Client: How does a nanobody grip a site where charged glutamates sit among exposed backbone groups and small nonpolar patches? The target is a halobacterial output domain-containing protein from Natrialbaceae.

Target sequence: MNTEHLEYEWSETPPSIAIIEAIASLENCPSTELGPTHGIVLSDTIDPEALDRLVTTGESVSVAFSVGEYDVKLTEKMLLVRDT

Starting nanobody: EVQLVESGGRLVRTGGSLRLSCAASGLTVEYSVMSWFRQAPGKEREVVADIRGSSGRTWHADFVKGRFTISRDNAKNTVYLQMNSLKPEDTAVYYCAKKLSPSGTGPSHWGQGTQVTVSS

Here is the predicted structure of the unmutated complex.
């Protein structure tokens, strides 16, 4: 089971970008290949712009969902990505 | 406040070895994307290696693969670069950096750098 746990400052990095780059790192591929090669497209699961607004502007917000075979959790300062 | 302090750079002979250290404060090395960059005289900074988040996954540039190894000690909040089989073209200022993300975004914080000089 591959798990990635990263600290972020959400004002510096959009959550949607952080998720894609963390998954790409776990897949050991460029982020541009997640859709074509791995079938992982964040917008198929959740609106990336709405996610970014919610997490970046919210105080004490926690969001959890799945994309592809990954469970994703975002908190105030952390991204957790876990391969299921 | 993030501070990154490199140490260990010195003059070594071709074929020699050297270990650089980067002591970090104001961030948690285990949950950060930490990287080594270098800048040779007259050239742009280039990424050498990184170590990423709780997984500890690493990446090394092709020009150092098999010779350099990034590592860390999370209890000491410190990142290392073990450099073996050094060549004159490895002569550069080496910088410890904290990146914003694993793949795309450049560093948000830099150390002051440590000079490595490899003599013929």

Consultant: The structures are computed rather than measured, and so is every effect on binding, which reflects how a structure prediction model rates the interface. Numbering runs sequentially along each chain, without an antibody scheme.

The binder's CDR1 and CDR2 loops meet a target strand from Glu4 to Glu7. CDR2 also reaches Ser25 and Leu26 on a target helix, while CDR3 meets that helix at Glu21 and a target loop at Glu12. Each variant is compared with the working design, the best one so far.

Client: What happens with G53L in CDR2 and S103E in CDR3?

Consultant: The variant underperforms badly in silico. Binder Gly53 originally grazes target Glu4, His5 and Leu6, and binder Ser103 lies just within reach of target Glu21. The variant has no reliable pose. Leucine may crowd the strand, or glutamate may repel Glu21, but the effects cannot be separated.

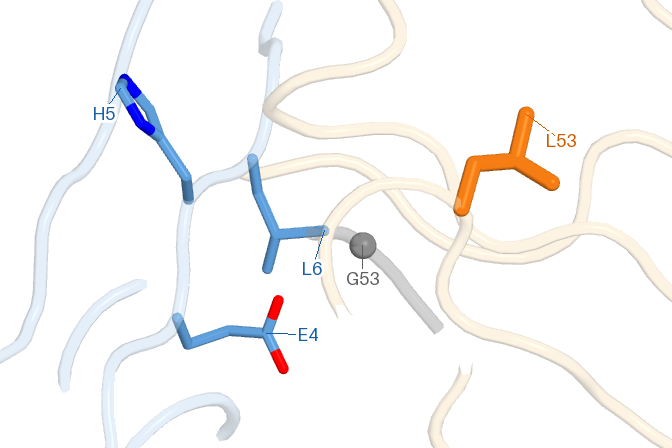
G53L laid onto the earlier pose, with the old residue gray, the new one orange and target Glu4, His5 and Leu6 blue. Each close-up shows one of several predicted models, with close polar atoms joined by dashes; the discussion ignores those that don't recur across predictions.

Client: And S54H in CDR2 with G104R in CDR3?

Consultant: That pair comes out behind in the prediction. Binder Ser54 rests against target His5 and hydrogen-bonds to it and to Glu4, while binder Gly104 only skims target Glu21. The variant cannot be placed with confidence. A histidine ring might disturb the close network around serine, though arginine could also contribute.

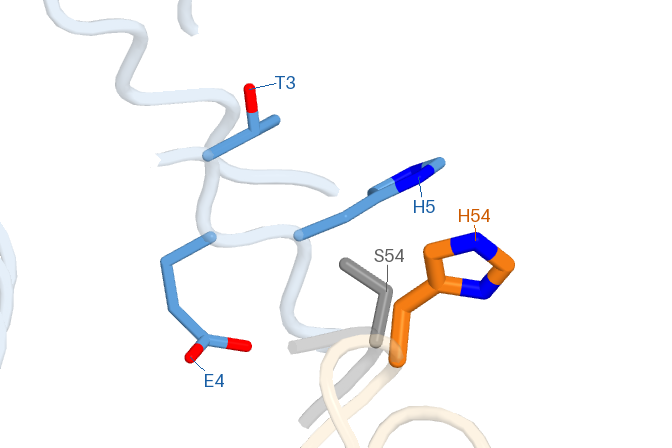
S54H beside target Thr3, Glu4 and His5.

Client: How about S101R and S103R, both in CDR3?

Consultant: They are far inferior by the score. Both serines lie by target Glu21, with Ser101 hydrogen-bonded to it, and no dependable pose emerges once they are replaced. Arginine complements glutamate in charge, but two such long side chains may not fit against this helix.

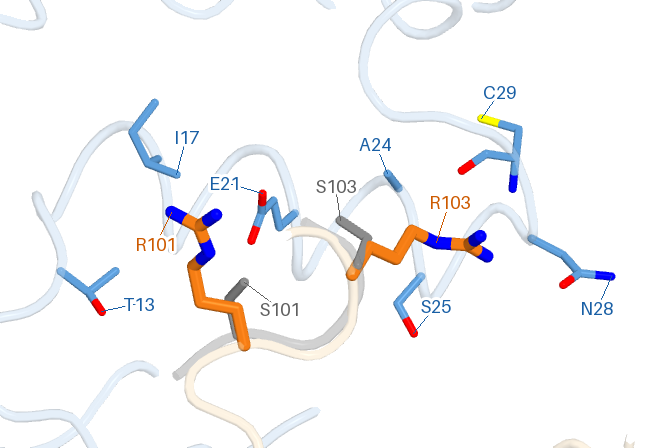
S101R and S103R with target residues including Ile17, Glu21 and Ser25.

Client: What if S101R is paired with G53R?

Consultant: This variant also falls far behind in the prediction, so the start remains the working design. The substitutions replace the serine bonded to target Glu21 and the glycine beside the target strand. The new contacts are uncertain, and crowding at either position is plausible.

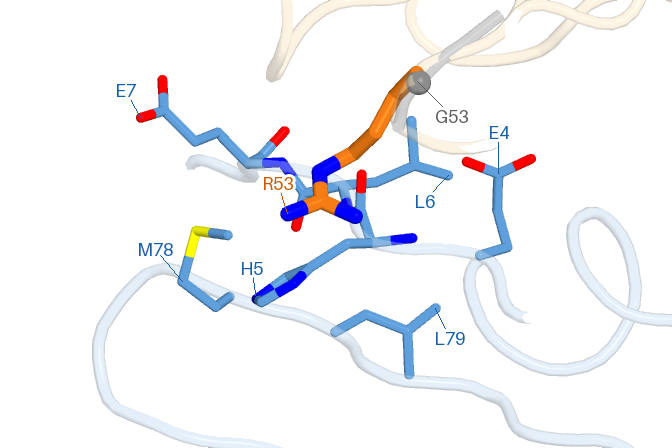
G53R laid onto the earlier pose near target Glu4 through Glu7, Met78 and Leu79.

Client: What do R57K in CDR2 and P107A in CDR3 do?

Consultant: Together they outperform the start in silico, and both enter the working design. Binder Arg57 hydrogen-bonds to the backbone of target Ser25 and leans on Leu26. Lys57 lies against both and hydrogen-bonds to target Asn28. Neither proline nor alanine at binder position 107 keeps a steady target contact.

Elsewhere, the backbone of binder Leu100 gains a hydrogen bond to target Thr13, and binder Ser103 takes over from Ser101 in bonding to target Glu21. Binder Tyr31 loses touch with target Met78. Lysine may suit the helix end, or alanine may let CDR3 settle differently, so neither gets sole credit.

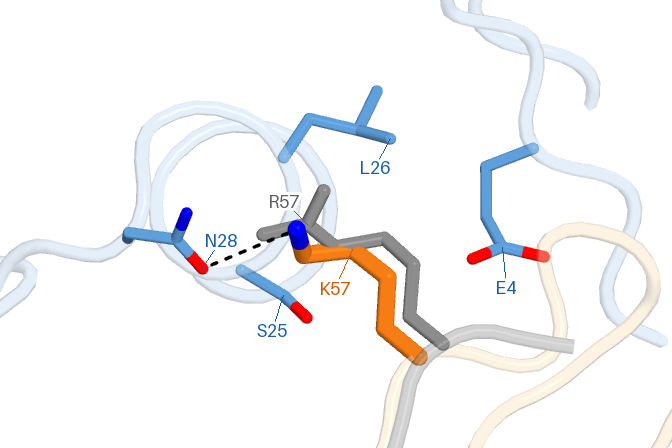
R57K with target Glu4, Ser25, Leu26 and Asn28.

Client: How does Y31D in CDR1 fare with P102S in CDR3?

Consultant: By the score, it is inferior by a wide margin. Binder Tyr31 lies against target His5 and Glu7 and pairs backbone to backbone with Glu7. Binder Pro102 sits on target Glu21 and Ser25. The variant's placement is unresolved, but both substitutions remove nonpolar surface, and aspartate may also repel Glu7.

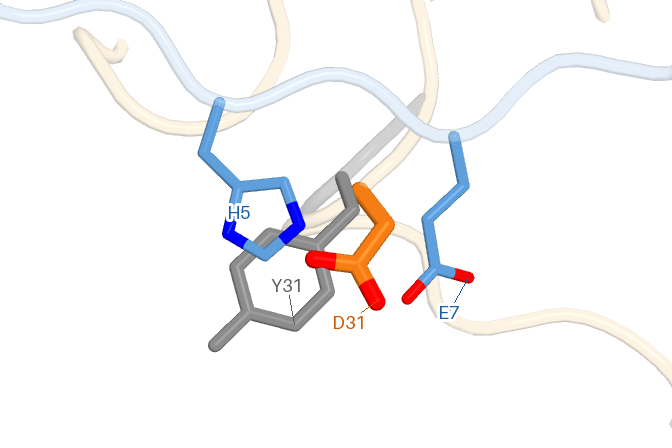
Y31D laid onto the earlier pose beside target His5 and Glu7.

Client: And S55D in CDR2 with S108K in CDR3?

Consultant: That variant underperforms heavily in silico. Binder Ser55 hydrogen-bonds to target Glu4 through both backbone and side chain, whereas binder Ser108 only brushes target Glu12. Without a trustworthy pose, the explanation is tentative: aspartate swaps a hydrogen-bond donor for a negative charge beside Glu4. Lysine's own effect is unknown.

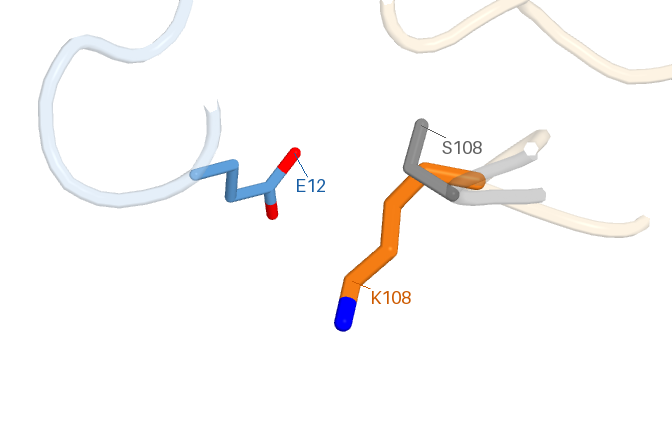
S108K near target Glu12.

Client: What does Y31V do alone?

Consultant: It comes out behind in the prediction. Valine keeps tyrosine's contacts with target His5 and Glu7, including the backbone bond, and adds Met78. In the binder's CDR3, however, Leu100 loses its bond to target Thr13, and Ser101 and Pro102 stop resting on target Glu21, although Pro102 picks up target Tyr8. The short, branched side chain may shift how the whole nanobody sits.

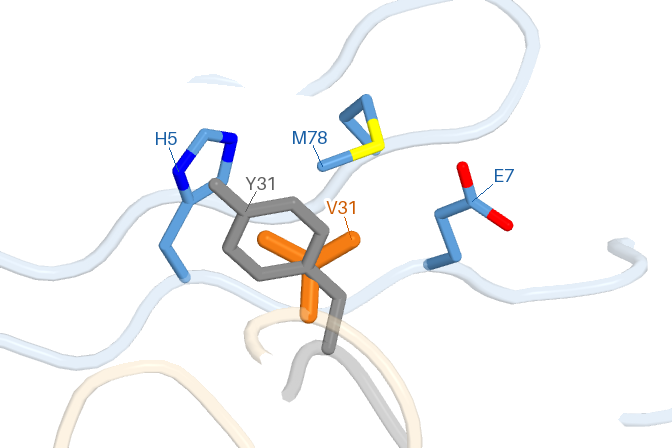
Y31V with target His5, Glu7 and Met78.

Client: And Y31M?

Consultant: Methionine is inferior by the score. It preserves the packing against target His5 and Glu7 and the backbone bond, so the contacts do not explain the result. A rigid aromatic ring may cover this surface better than a flexible chain.

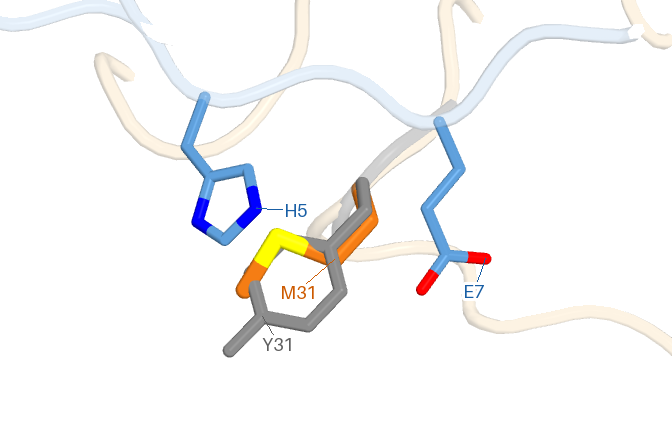
Y31M beside target His5 and Glu7.

Client: What about Y31S?

Consultant: Serine lands far behind in the prediction, and Tyr31 stays. The ring's packing on target His5 and Glu7 gives way to an uncertain pose. Since valine and methionine cost less, side-chain bulk probably helps support the backbone pairing here.

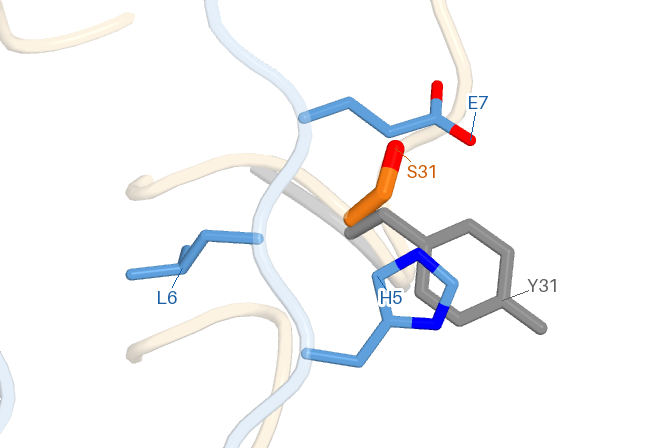
Y31S laid onto the earlier pose near target His5, Leu6 and Glu7.

Client: How do S101T and S103F fare in CDR3?

Consultant: The pair is superior by the score, and both are carried forward. Binder Thr101 rests on target Glu21 as serine does. Phe103 gives up serine's side-chain hydrogen bond to Glu21, keeps the backbone one, and spreads its ring across target Glu21, Ala24 and Ser25. Even a polar helix offers carbon surface, and covering it may outweigh the lost bond.

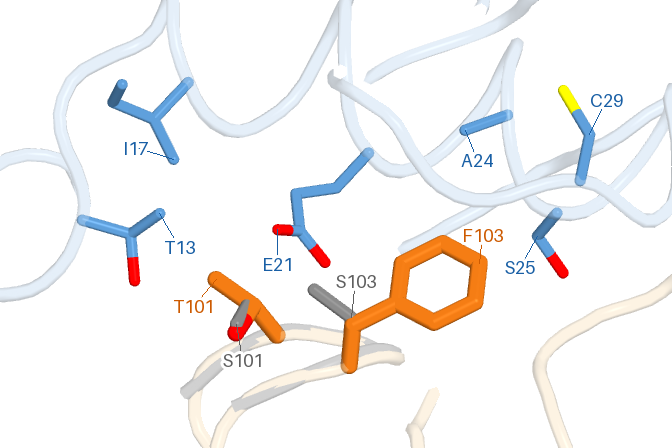
S101T and S103F with target residues including Glu21, Ala24 and Ser25.

Client: What if T101S puts that serine back?

Consultant: The variant is about level in silico, so the working design keeps Thr101. Serine hydrogen-bonds to target Glu21 where threonine packs against it, and binder Tyr31 loses a contact with target Leu6. Because Phe103 is still present, this points to S103F as the source of the preceding gain.

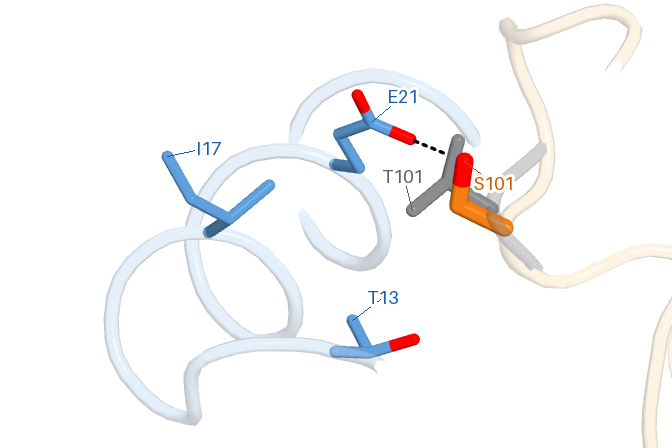
T101S near target Thr13, Ile17 and Glu21.

Client: What does G104S do in the same loop?

Consultant: It comes out ahead in the prediction and joins the working design. Like glycine, Ser104 hardly reaches target Glu21. Binder Thr101 gains a hydrogen bond to Glu21, while binder Tyr31 and Leu100 lose their packing on target Leu6 and Glu12, respectively. The benefit is probably indirect, perhaps because serine restrains the loop while adding little bulk.

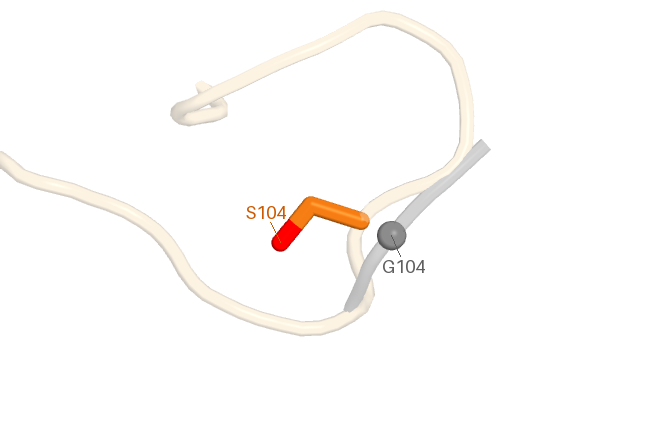
G104S, with no target residue close enough to be drawn.

Client: And L100R, also in CDR3?

Consultant: It underperforms in silico. Arg100 lies against target Glu12 and forms a salt bridge with it, but Leu100's backbone hydrogen bond to target Thr13 is gone. The charge pair may not repay the lost bond and the cost of stripping water from both partners.

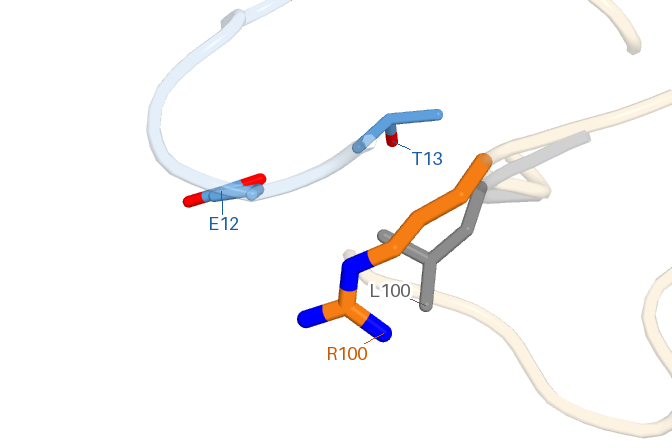
L100R beside target Glu12 and Thr13.

Client: What happens with P102R?

Consultant: That variant is markedly inferior by the score. Binder Pro102 nestles against target Glu21 and Ser25, and arginine leaves no credible pose. Proline's compact ring probably both fits the helix and holds the loop in shape.

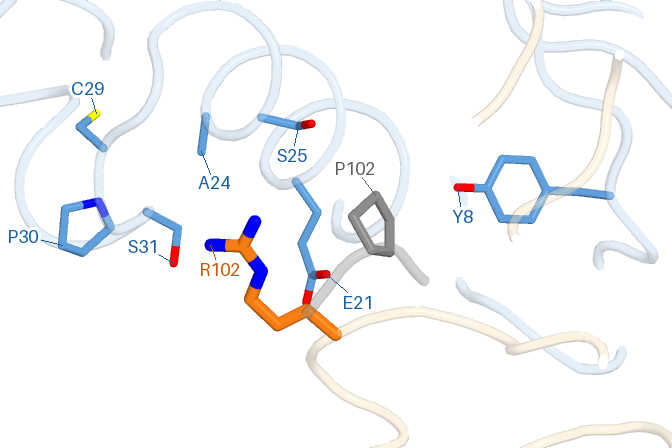
P102R laid onto the earlier pose among target residues including Tyr8, Glu21 and Ser25.

Client: And P102S with F103I?

Consultant: The prediction puts it far behind, and neither substitution is kept. Binder Ser102 trades proline's packing for backbone and side-chain hydrogen bonds to target Glu21. Ile103 retains the backbone bond to Glu21 but loses the ring's coverage of the helix.

Binder Arg52 now rests on target Ser25 and moves its hydrogen bond from there to the Glu21 backbone, and binder Thr101 reaches target Ile17. At the target strand, binder Val33 loses Leu6, and binder Ser54 loses its side-chain bond to Glu4. The new polar contacts apparently cannot replace the lost packing, though each substitution's share is unclear.

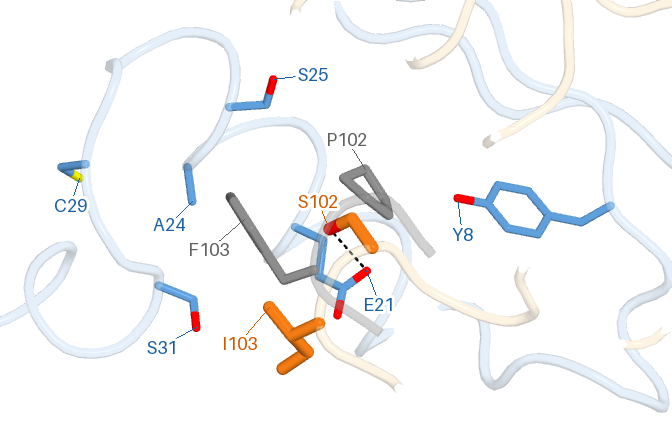
P102S and F103I with target residues including Glu21, Ala24 and Ser25.

Client: Which design is best overall?

Consultant: The one carrying R57K, S101T, S103F, G104S and P107A. It far outperforms the start in silico, and its interface is predicted with confidence.

Its sequence: EVQLVESGGRLVRTGGSLRLSCAASGLTVEYSVMSWFRQAPGKEREVVADIRGSSGKTWHADFVKGRFTISRDNAKNTVYLQMNSLKPEDTAVYYCAKKLTPFSTGASHWGQGTQVTVSS

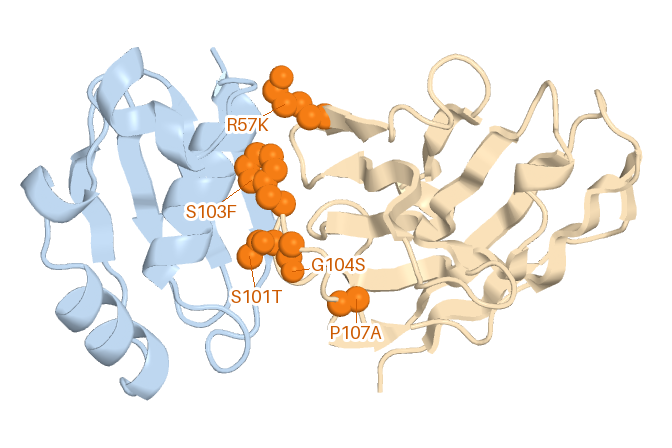
The whole final complex, with the target pale blue, the binder pale orange and side chains that differ from the start as orange spheres.

Client: So what does this target want from a binder?

Consultant: Along the target strand, the predictions favor backbone pairing supported by close packing. Binder Tyr31 lays an aromatic ring on target His5 and Glu7, and binder Val33 meets target Leu6. The binder's small Ser54 and Ser55 offer hydroxyls to target Glu4.

On the target helix, they favor binder Pro102 and Phe103, a compact ring and an aromatic one, covering target Glu21, Ala24 and Ser25. Binder Arg52 bonds to Ser25, and Lys57, favored together with Ala107, lies against target Ser25 and Leu26. In CDR3, position 101 accepts serine or threonine, position 104 does better with serine than glycine, and Leu100 provides a backbone bond to target Thr13.

The predictions argue against shrinking Tyr31, replacing Pro102, or adding arginine merely because a glutamate is near. Bulk at binder positions 53 and 54 and acids at 55 and 103 also look unfavorable, though that evidence comes only from paired substitutions.